The site on the target, a thioredoxin family protein from Erysipelotrichaceae, posed a problem of mixed chemistry. Aromatic and aliphatic side chains shared its helices and loops with acidic and basic groups, so an antibody Fv had to cover nonpolar surface while accommodating charge. All structures and outcomes described here were predicted by computation, and none was measured in an experiment.

Target sequence: MKQIHTLEEVNQLKNSTKPVVFLWSANWCPDCLYLVPFLDQIEKDNPDFDFYKLDRDELLDEAIDQEILGIPSFTVFKNSKEIGRFVSKLRKTPQEIQEFLNSVKEA

Starting Fv: VH: EVQLVQSGAEVKKPGASVKVSCKASGYTSTVDVFHWVRQAPGQGLEWIGGIVTVLDHTFYRRKFQGRVTMTADTSTSTVYMELSSLRSEDTAVYYCARIIFIEDDYAEYWGQGTLVTVSS VL: DVQVTQSPSSLSASVGDRVTITCRSSQSLDGDFGNSYLSWYLHKPGKAPQLLIYEVSKRESGVPDRFSGSGSGTDFTLTISSLQPEDFATYYCQQLYSKDYTFGQGTKVEIK

Predicted starting complex, target first:
């Protein structure tokens, strides 16, 4: 999963006509590290989305603006609109993430 | 079962460096996090830093930034902590701890500790 | 420089007593980010620390039911409902604050 580092990149990707998934994460975070082995397969199984990883500490102002109240968390954008979010302080399983992505796709 | 075996006790002079090893056995994990914690005589526990081996990512307590280096050799399942510019206050028992993720939870395992004595 | 403070620093208790130890962060974690990664450890001289509670209230495997954790924000507690002879030890809270895993100063639980 490709990591992006700048607010400019985030704002450009929000404008995509194909849905973009942002994974908010940190390498020191245990629940984020739990997901690491599954991320490539999640991306591969969901080709209708483009996936990007964001470091919560590096992009803190954007995380605050998106109201990211815990990590790991997911937000989905299409045409500069947020079309889904899976934001919580709880650990997220690959199954829960897939159910979330399915719900966004069907909406 | 999961075991962490640390290298033996060391005696060092001020200004030297020490490198402590921590060899893991038993369980194979795709994501391992190793932490290093020390306890100086008469003091509480002090976290030093950690390494995420599969990401080759280290994160250190600010107090130790610039003096500590953590590395991993995944072929031998061994992590290392090197502390440089040693002072007498670095005399402590140094512990490694391994965090392994198991389904919905995680487990934490500890090494036996390594006494490092810094004296002139 | 981020510290968590435990209360009390020490206590004397008898087998069967209910014991409560508190942990307070010197800074509130901004509730907008991060999970409440507060852990409790038991530590005896000459032995490695033992994880008791993680994520505020989850017991590690093999930890007896008499250990429980609670709290939110900056204030957290470890409760031992009925103290046993093996529970005389020093207890530490550890809080992940941003990217720093900080231990409290410890609470020594001694036999009365």
């Amino acid at each position: 999963m490709k990591q992006i580092h700048t607010l400019e990149e985030v704002n450009q990707l929000k404008n995509s006509t194909k849905p973009v998934v942002f994974l908010w994460s940190a390498n020191w975070c245990p629940d984020c590290l739990y997901l690491v082995p599954f991320l490539d397969q999640i991306e591969k199984d969901n080709p209708d989305f483009d996936f990007y990883k964001l470091d919560r500490d590096e992009l803190l102002d954007e995380a605050i603006d998106q109201e990211i109240l815990g990590i790991p968390s997911f937000t989905v954008f299409k045409n500069s609109k947020e079309i889904g979010r899976f934001v919580s302080k709880l650990r997220k399983t690959p199954q829960e993430i897939q159910e979330f992505l399915n719900s966004v796709k069907e909406a | 079962e999961v075991q962490l075996v640390q290298s033996g006790a060391e005696v060092k002079k001020p200004g030297a460096s020490v490198k402590v090893s921590c060899k893991a056995s038993g369980y194979t994990s795709t994501v391992d996090v190793f932490h290093w914690v020390r306890q100086a005589p008469g003091q509480g526990l002090e976290w030093i830093g950690g390494i995420v081996t599969v990401l080759d990512h280290t994160f250190y307590r600010r107090k130790f930034q610039g003096r500590v280096t953590m590395t991993a050799d995944t072929s031998t399942s061994t992590v290392y902590m090197e502390l440089s510019s040693l002072r007498s206050e670095d005399t402590a028992v140094y512990y490694c701890a391994r965090i392994i993720f198991i389904e919905d939870d995680y487990a934490e395992y500890w090494g036996q500790g390594t006494l490092v004595t810094v004296s002139s | 420089d981020v510290q968590v403070t435990q209360s009390p620093s020490s206590l004397s208790a008898s087998v069967g007593d209910r014991v409560t130890i508190t942990c307070r962060s010197s800074q509130s974690l901004d509730g907008d980010f991060g999970n409440s990664y507060l852990s409790w450890y038991l530590h005896k001289p000459g032995k490695a620390p033992q994880l008791l509670i993680y994520e505020v209230s989850k017991r590690e495997s093999g930890v007896p039911d008499r250990f429980s954790g609670s709290g939110s924000g900056t204030d957290f507690t470890l409760t031992i409902s009925s103290l046993q002879p093996e529970d005389f030890a020093t207890y530490y809270c550890q809080q992940l604050y941003s990217k720093d895993y900080t231990f409290g100063q410890g609470t020594k639980v001694e036999i009365k």

Numbering is sequential along each chain. Antibody residues are marked heavy or light, and all others belong to the target. Each trial was compared with the reference, meaning the best design up to that point.

The first trial changed light Gly34 to Gln in CDR-L1, and predicted affinity increased. The glycine had only grazed target Arg56 and Lys89, whereas the glutamine lay against Trp28 and Cys29. Neighbouring light Phe33 also gained a backbone-to-backbone hydrogen bond with Ile71. These additions probably outweighed a new approach of light Lys58 to the similarly charged Arg91. The mutation was kept.

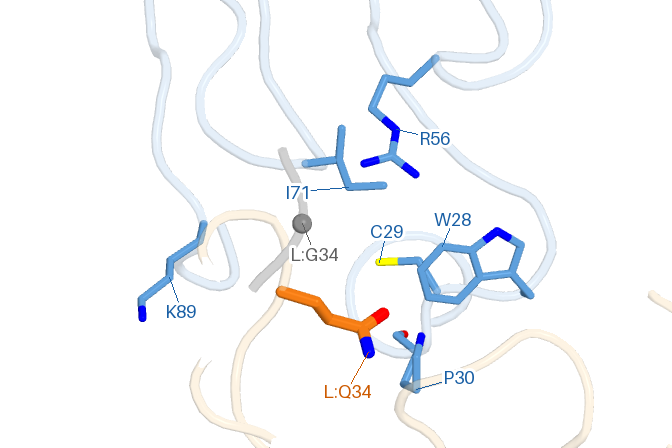
Light Gly34 to Gln near target Trp28, Cys29, Arg56 and Lys89, with the old side chain gray, the new one orange and target residues blue. Each close-up shows one of several predicted models, with close polar atoms joined by dashes; the text follows the consensus of the predictions, so the two can differ.

Heavy His57 to Phe, in CDR-H2, was predicted to be advantageous. Histidine had rested on target Asn27 alone, while phenylalanine reached both Asn27 and Trp28. A less polar ring against the tryptophan plausibly accounted for the gain, despite the loss of a backbone hydrogen bond from light Gly31 to Lys89. This variant became the reference.

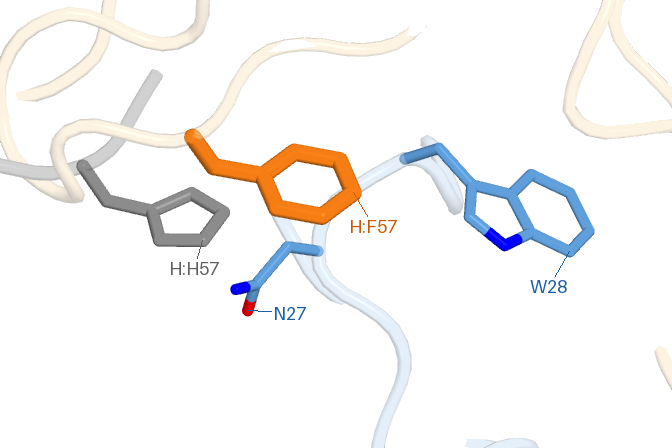
Heavy His57 to Phe beside target Asn27 and Trp28.

With heavy Thr30 to Gln, in CDR-H1, computed binding stayed about level. Threonine had just brushed target Pro37, and glutamine found no lasting partner, so there seemed little to lose or gain. Threonine was retained.

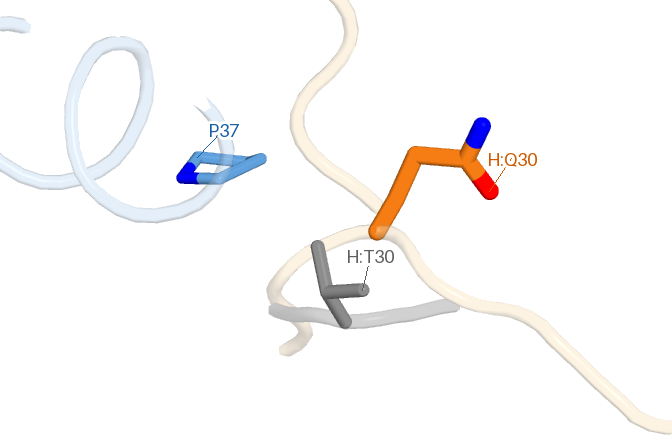
Heavy Thr30 to Gln, shown with target Pro37.

The next trial paired light Gly31 to Asp with light Phe33 to Glu, and it came out far behind in the prediction. In the reference CDR-L1, the glycine had lightly touched target Lys89, while the phenylalanine had leaned on Arg56 and shared a backbone hydrogen bond with Ile71. The variant could not be placed reliably on the target, so its contacts were unknown. Losing the ring or adding two charges to an already acidic loop may have been responsible, but the effects could not be separated. Both mutations were dropped.

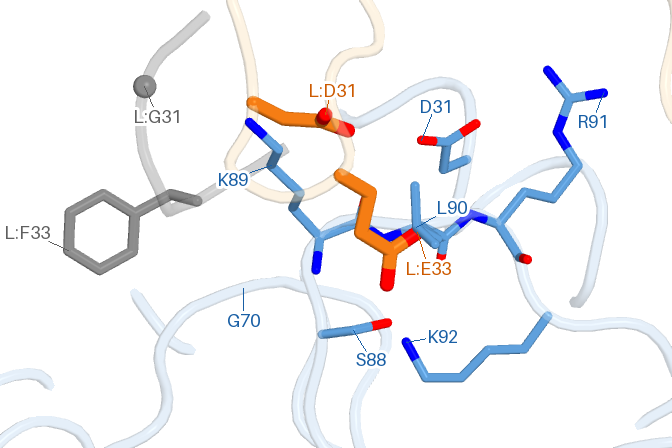
Light Gly31 to Asp and light Phe33 to Glu, overlaid on the reference pose near target Asp31, Gly70, Lys89 and Arg91.

Heavy Asp105 to Gly together with light Lys99 to Pro was predicted to be severely damaging. In CDR-H3, the glycine exchanged a marginal contact with target Tyr34 for a backbone hydrogen bond to Arg91, and nearby residues gained contacts with Arg91 and Thr93. In CDR-L3, however, proline gave up the lysine's packing against Trp28. Heavy Phe57 also left Trp28, heavy Leu55 left Asn27, and light Asp30 lost its hydrogen bond to Lys89. The losses around the tryptophan likely dominated, although neither mutation could be blamed alone. The reference stood.

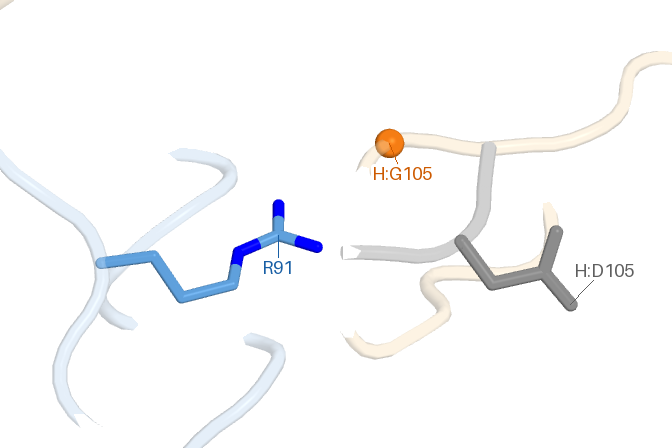
Heavy Asp105 to Gly near target Arg91, with the earlier binder superimposed on the new pose.

Light Tyr37 to Met, in CDR-L1, was predicted to be tolerated. Tyrosine had covered target Pro30 and Asp31 and hydrogen-bonded to Asp31 and Arg91; methionine kept only the Pro30 contact. Light Gln34 also slipped off Trp28. The hydrogen bonds apparently added little, perhaps because they barely repaid the cost of removing water from polar groups. The mutation was not adopted.

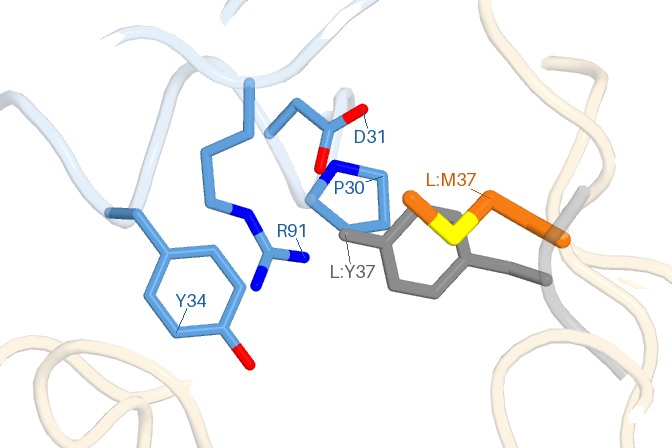
Light Tyr37 to Met among target Pro30, Asp31, Tyr34 and Arg91.

When light Lys99 to Ser was tried alone, predicted affinity decreased sharply. Lysine had lain against target Trp28, and the serine variant gave no dependable model of the complex. Lysine's long hydrocarbon stretch and terminal charge can both suit an indole ring, and neither serine nor proline offers that reach. This suggested that the proline had contributed to the earlier paired loss. Lysine stayed.

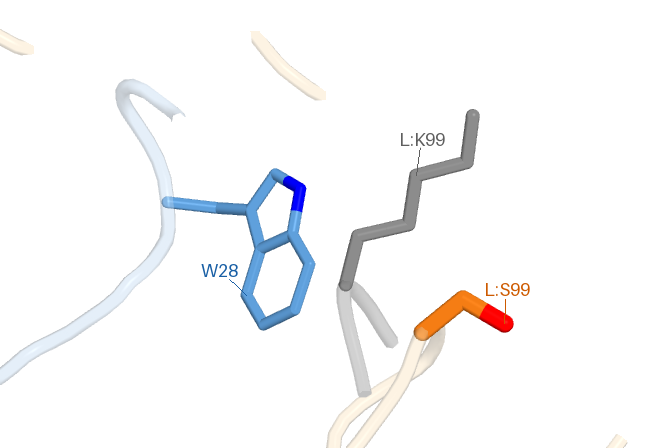
Light Lys99 to Ser, overlaid on the reference pose beside target Trp28.

Computed binding went down steeply with heavy Phe57 to Asn. Asparagine still touched target Asn27 and added a hydrogen bond to it, but no longer reached Trp28. Heavy Val31, Leu55 and Phe101 also lost their respective contacts with target Leu33, Asn27 and Pro30. Taken with the histidine result, this implied that the position favored a nonpolar ring on the tryptophan over a polar partner for Asn27. The variant was discarded.

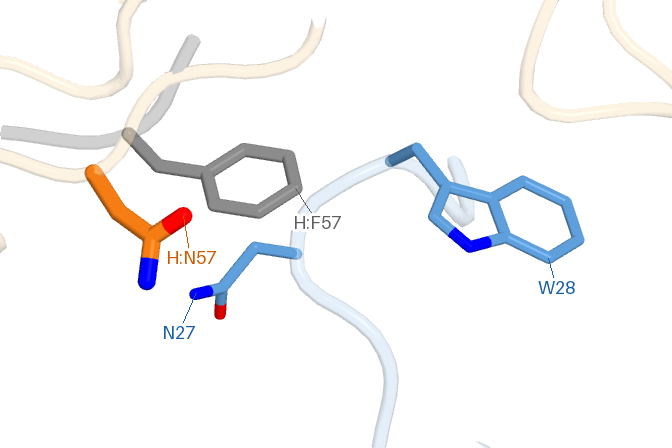
Heavy Phe57 to Asn next to target Asn27 and Trp28.

Heavy Phe101 to Ser, in CDR-H3, was predicted to be very harmful. The ring had spanned Pro30, Leu33 and Tyr34 on a helical part of the target. Serine touched only Tyr34, and heavy Val31 lost contact with Leu33. A small polar side chain presumably left this hydrophobic patch poorly covered, and phenylalanine was retained.

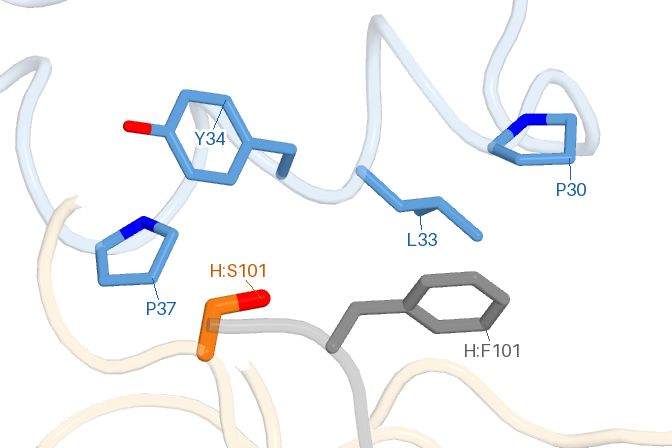
Heavy Phe101 to Ser with target Pro30, Leu33, Tyr34 and Pro37.

Light Tyr37 to Phe came out about even in the prediction. Removing the hydroxyl ended the hydrogen bonds to target Asp31 and Arg91, while the ring stayed against Pro30 and Asp31 and also met Tyr34. Tyrosine, methionine and phenylalanine all covered Pro30, which suggested that nonpolar bulk sufficed here. The reference was unchanged.

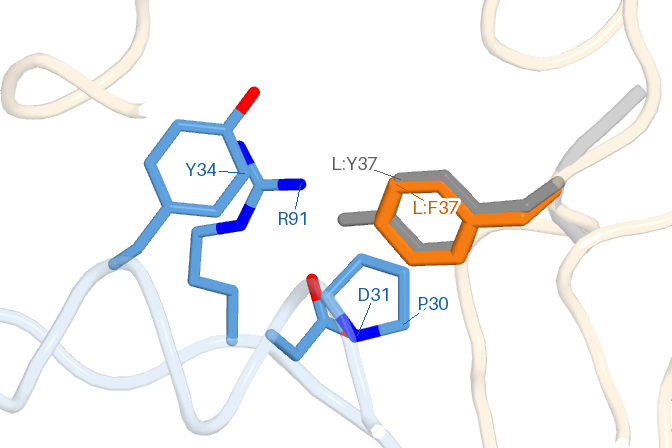
Light Tyr37 to Phe among target Pro30, Asp31, Tyr34 and Arg91.

Light Asn35 to Asp, also in CDR-L1, was predicted to be harmless. Asparagine had hydrogen-bonded to target Asp31 and, backbone to backbone, to Lys89. Aspartate held no stable contact, and light Gln34 again left Trp28. The contacts did not explain why these losses cost so little. The mutation was not carried forward.

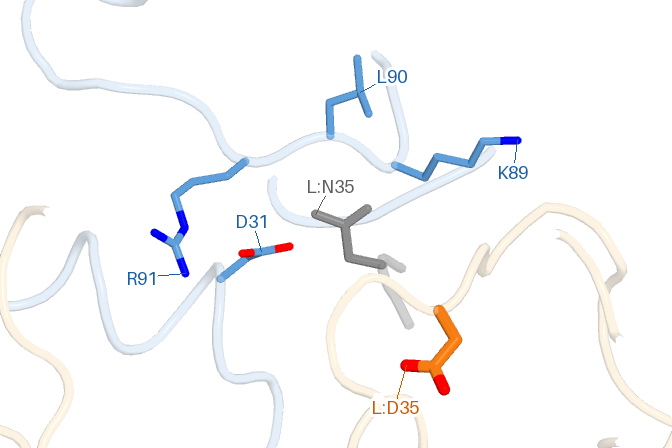
Light Asn35 to Asp near target Asp31, Lys89, Leu90 and Arg91.

Predicted affinity decreased with heavy Phe101 to Met, though less than with serine. Methionine preserved the contacts with target Pro30 and Leu33 but missed Tyr34. Heavy Val31 parted from Leu33, and light Gln34 from Cys29. A flexible hydrophobic chain seemed only a partial substitute for the broad ring, which remained in the reference.

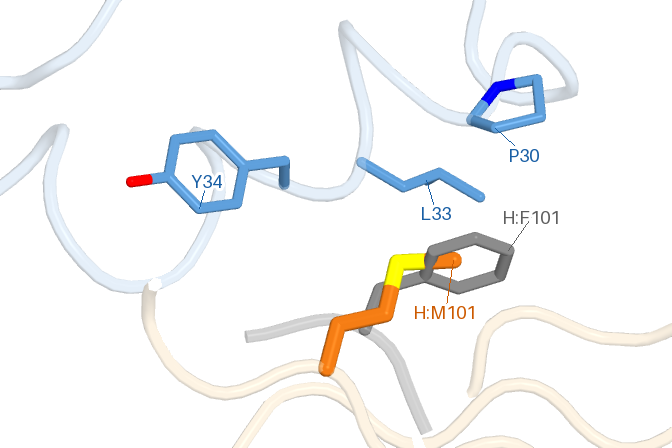
Heavy Phe101 to Met beside target Pro30, Leu33 and Tyr34.

Light Gln34 to Phe left computed binding roughly unchanged. Phenylalanine met target Trp28 but not Cys29. Its CDR-L1 neighbours gained contacts with Leu69 and Lys89, while the heavy chain lost some packing on Trp28, Pro30 and Leu33, and these shifts may have cancelled. Either a polar or an aromatic side chain apparently could fill space that glycine had left empty. Glutamine was kept.

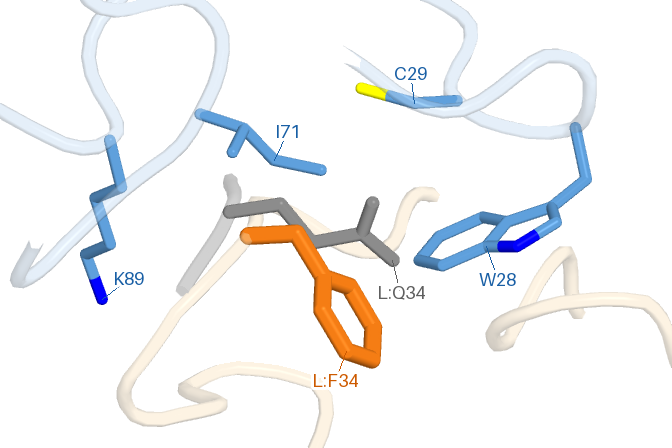
Light Gln34 to Phe with target Trp28, Cys29, Ile71 and Lys89.

Heavy Tyr106 to Glu combined with light Ser98 to Glu came out ahead in the prediction. In CDR-H3, a glancing contact with target Tyr34 gave way to a salt bridge with Arg91, and heavy Asp104 gained hydrogen bonds to Tyr34 and Arg91. In CDR-L3, glutamate settled against Trp28, which serine had scarcely reached. Packing elsewhere was gained at Pro37 and reduced at Cys29, Leu33 and Val36. Charge pairing, fuller coverage of the tryptophan or both could have supplied the benefit. Both mutations entered the reference.

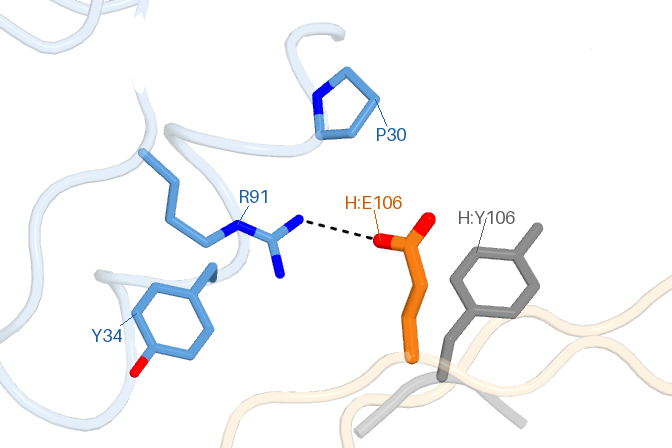
Heavy Tyr106 to Glu near target Pro30, Tyr34 and Arg91.

Heavy Leu55 to Thr, in CDR-H2, was predicted to be strongly damaging. Leucine had rested against target Asn27, whereas threonine made no persistent contact. The shorter, more polar side chain probably could not bridge the gap to that loop, and leucine was retained.

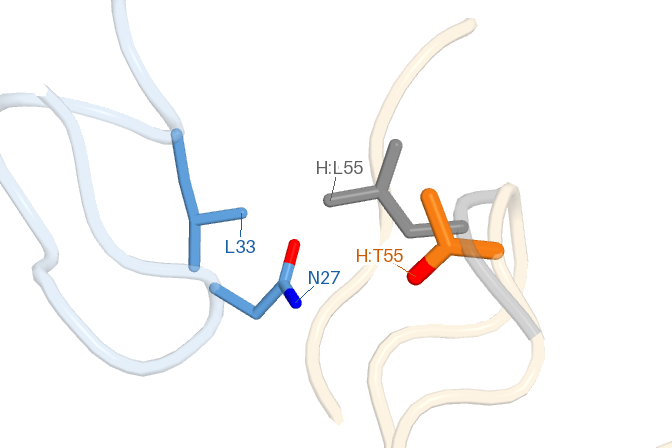
Heavy Leu55 to Thr with target Asn27 and Leu33.

The best design overall carried light Gly34 to Gln, heavy His57 to Phe, heavy Tyr106 to Glu and light Ser98 to Glu. It came out far ahead of the starting Fv in the prediction, with a confidently modelled interface.

Final Fv: VH: EVQLVQSGAEVKKPGASVKVSCKASGYTSTVDVFHWVRQAPGQGLEWIGGIVTVLDFTFYRRKFQGRVTMTADTSTSTVYMELSSLRSEDTAVYYCARIIFIEDDEAEYWGQGTLVTVSS VL: DVQVTQSPSSLSASVGDRVTITCRSSQSLDGDFQNSYLSWYLHKPGKAPQLLIYEVSKRESGVPDRFSGSGSGTDFTLTISSLQPEDFATYYCQQLYEKDYTFGQGTKVEIK

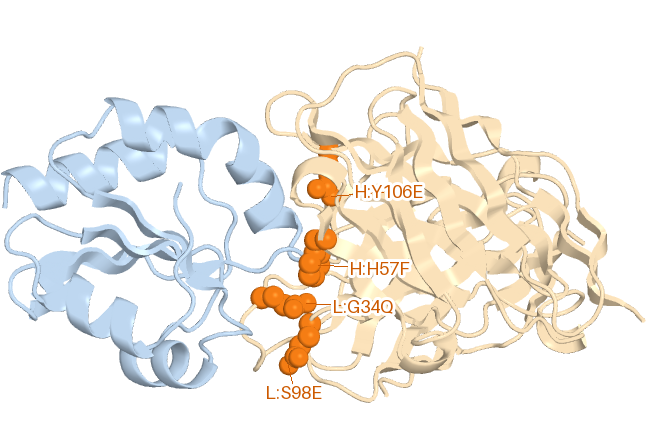
The whole final complex, with the target pale blue, the binder pale orange and side chains that differ from the start as orange spheres.

The predictions favored a binder that surrounded target Asn27 and Trp28 with long or aromatic side chains: leucine at heavy 55, phenylalanine at heavy 57, lysine at light 99, and glutamine or phenylalanine at light 34. They also favored an aromatic ring at heavy 101 across Pro30, Leu33 and Tyr34. Glutamates at heavy 106 and light 98, facing Arg91 and Trp28, were favored as a pair, while heavy 30, light 35 and light 37 accepted the substitutions tried. The changes to avoid, by these predictions, were shorter polar residues at heavy 55, 57 or 101 or at light 99, and acids placed together at light 31 and 33. Added hydrogen bonds did not rescue predicted affinity in variants that gave up the central packing.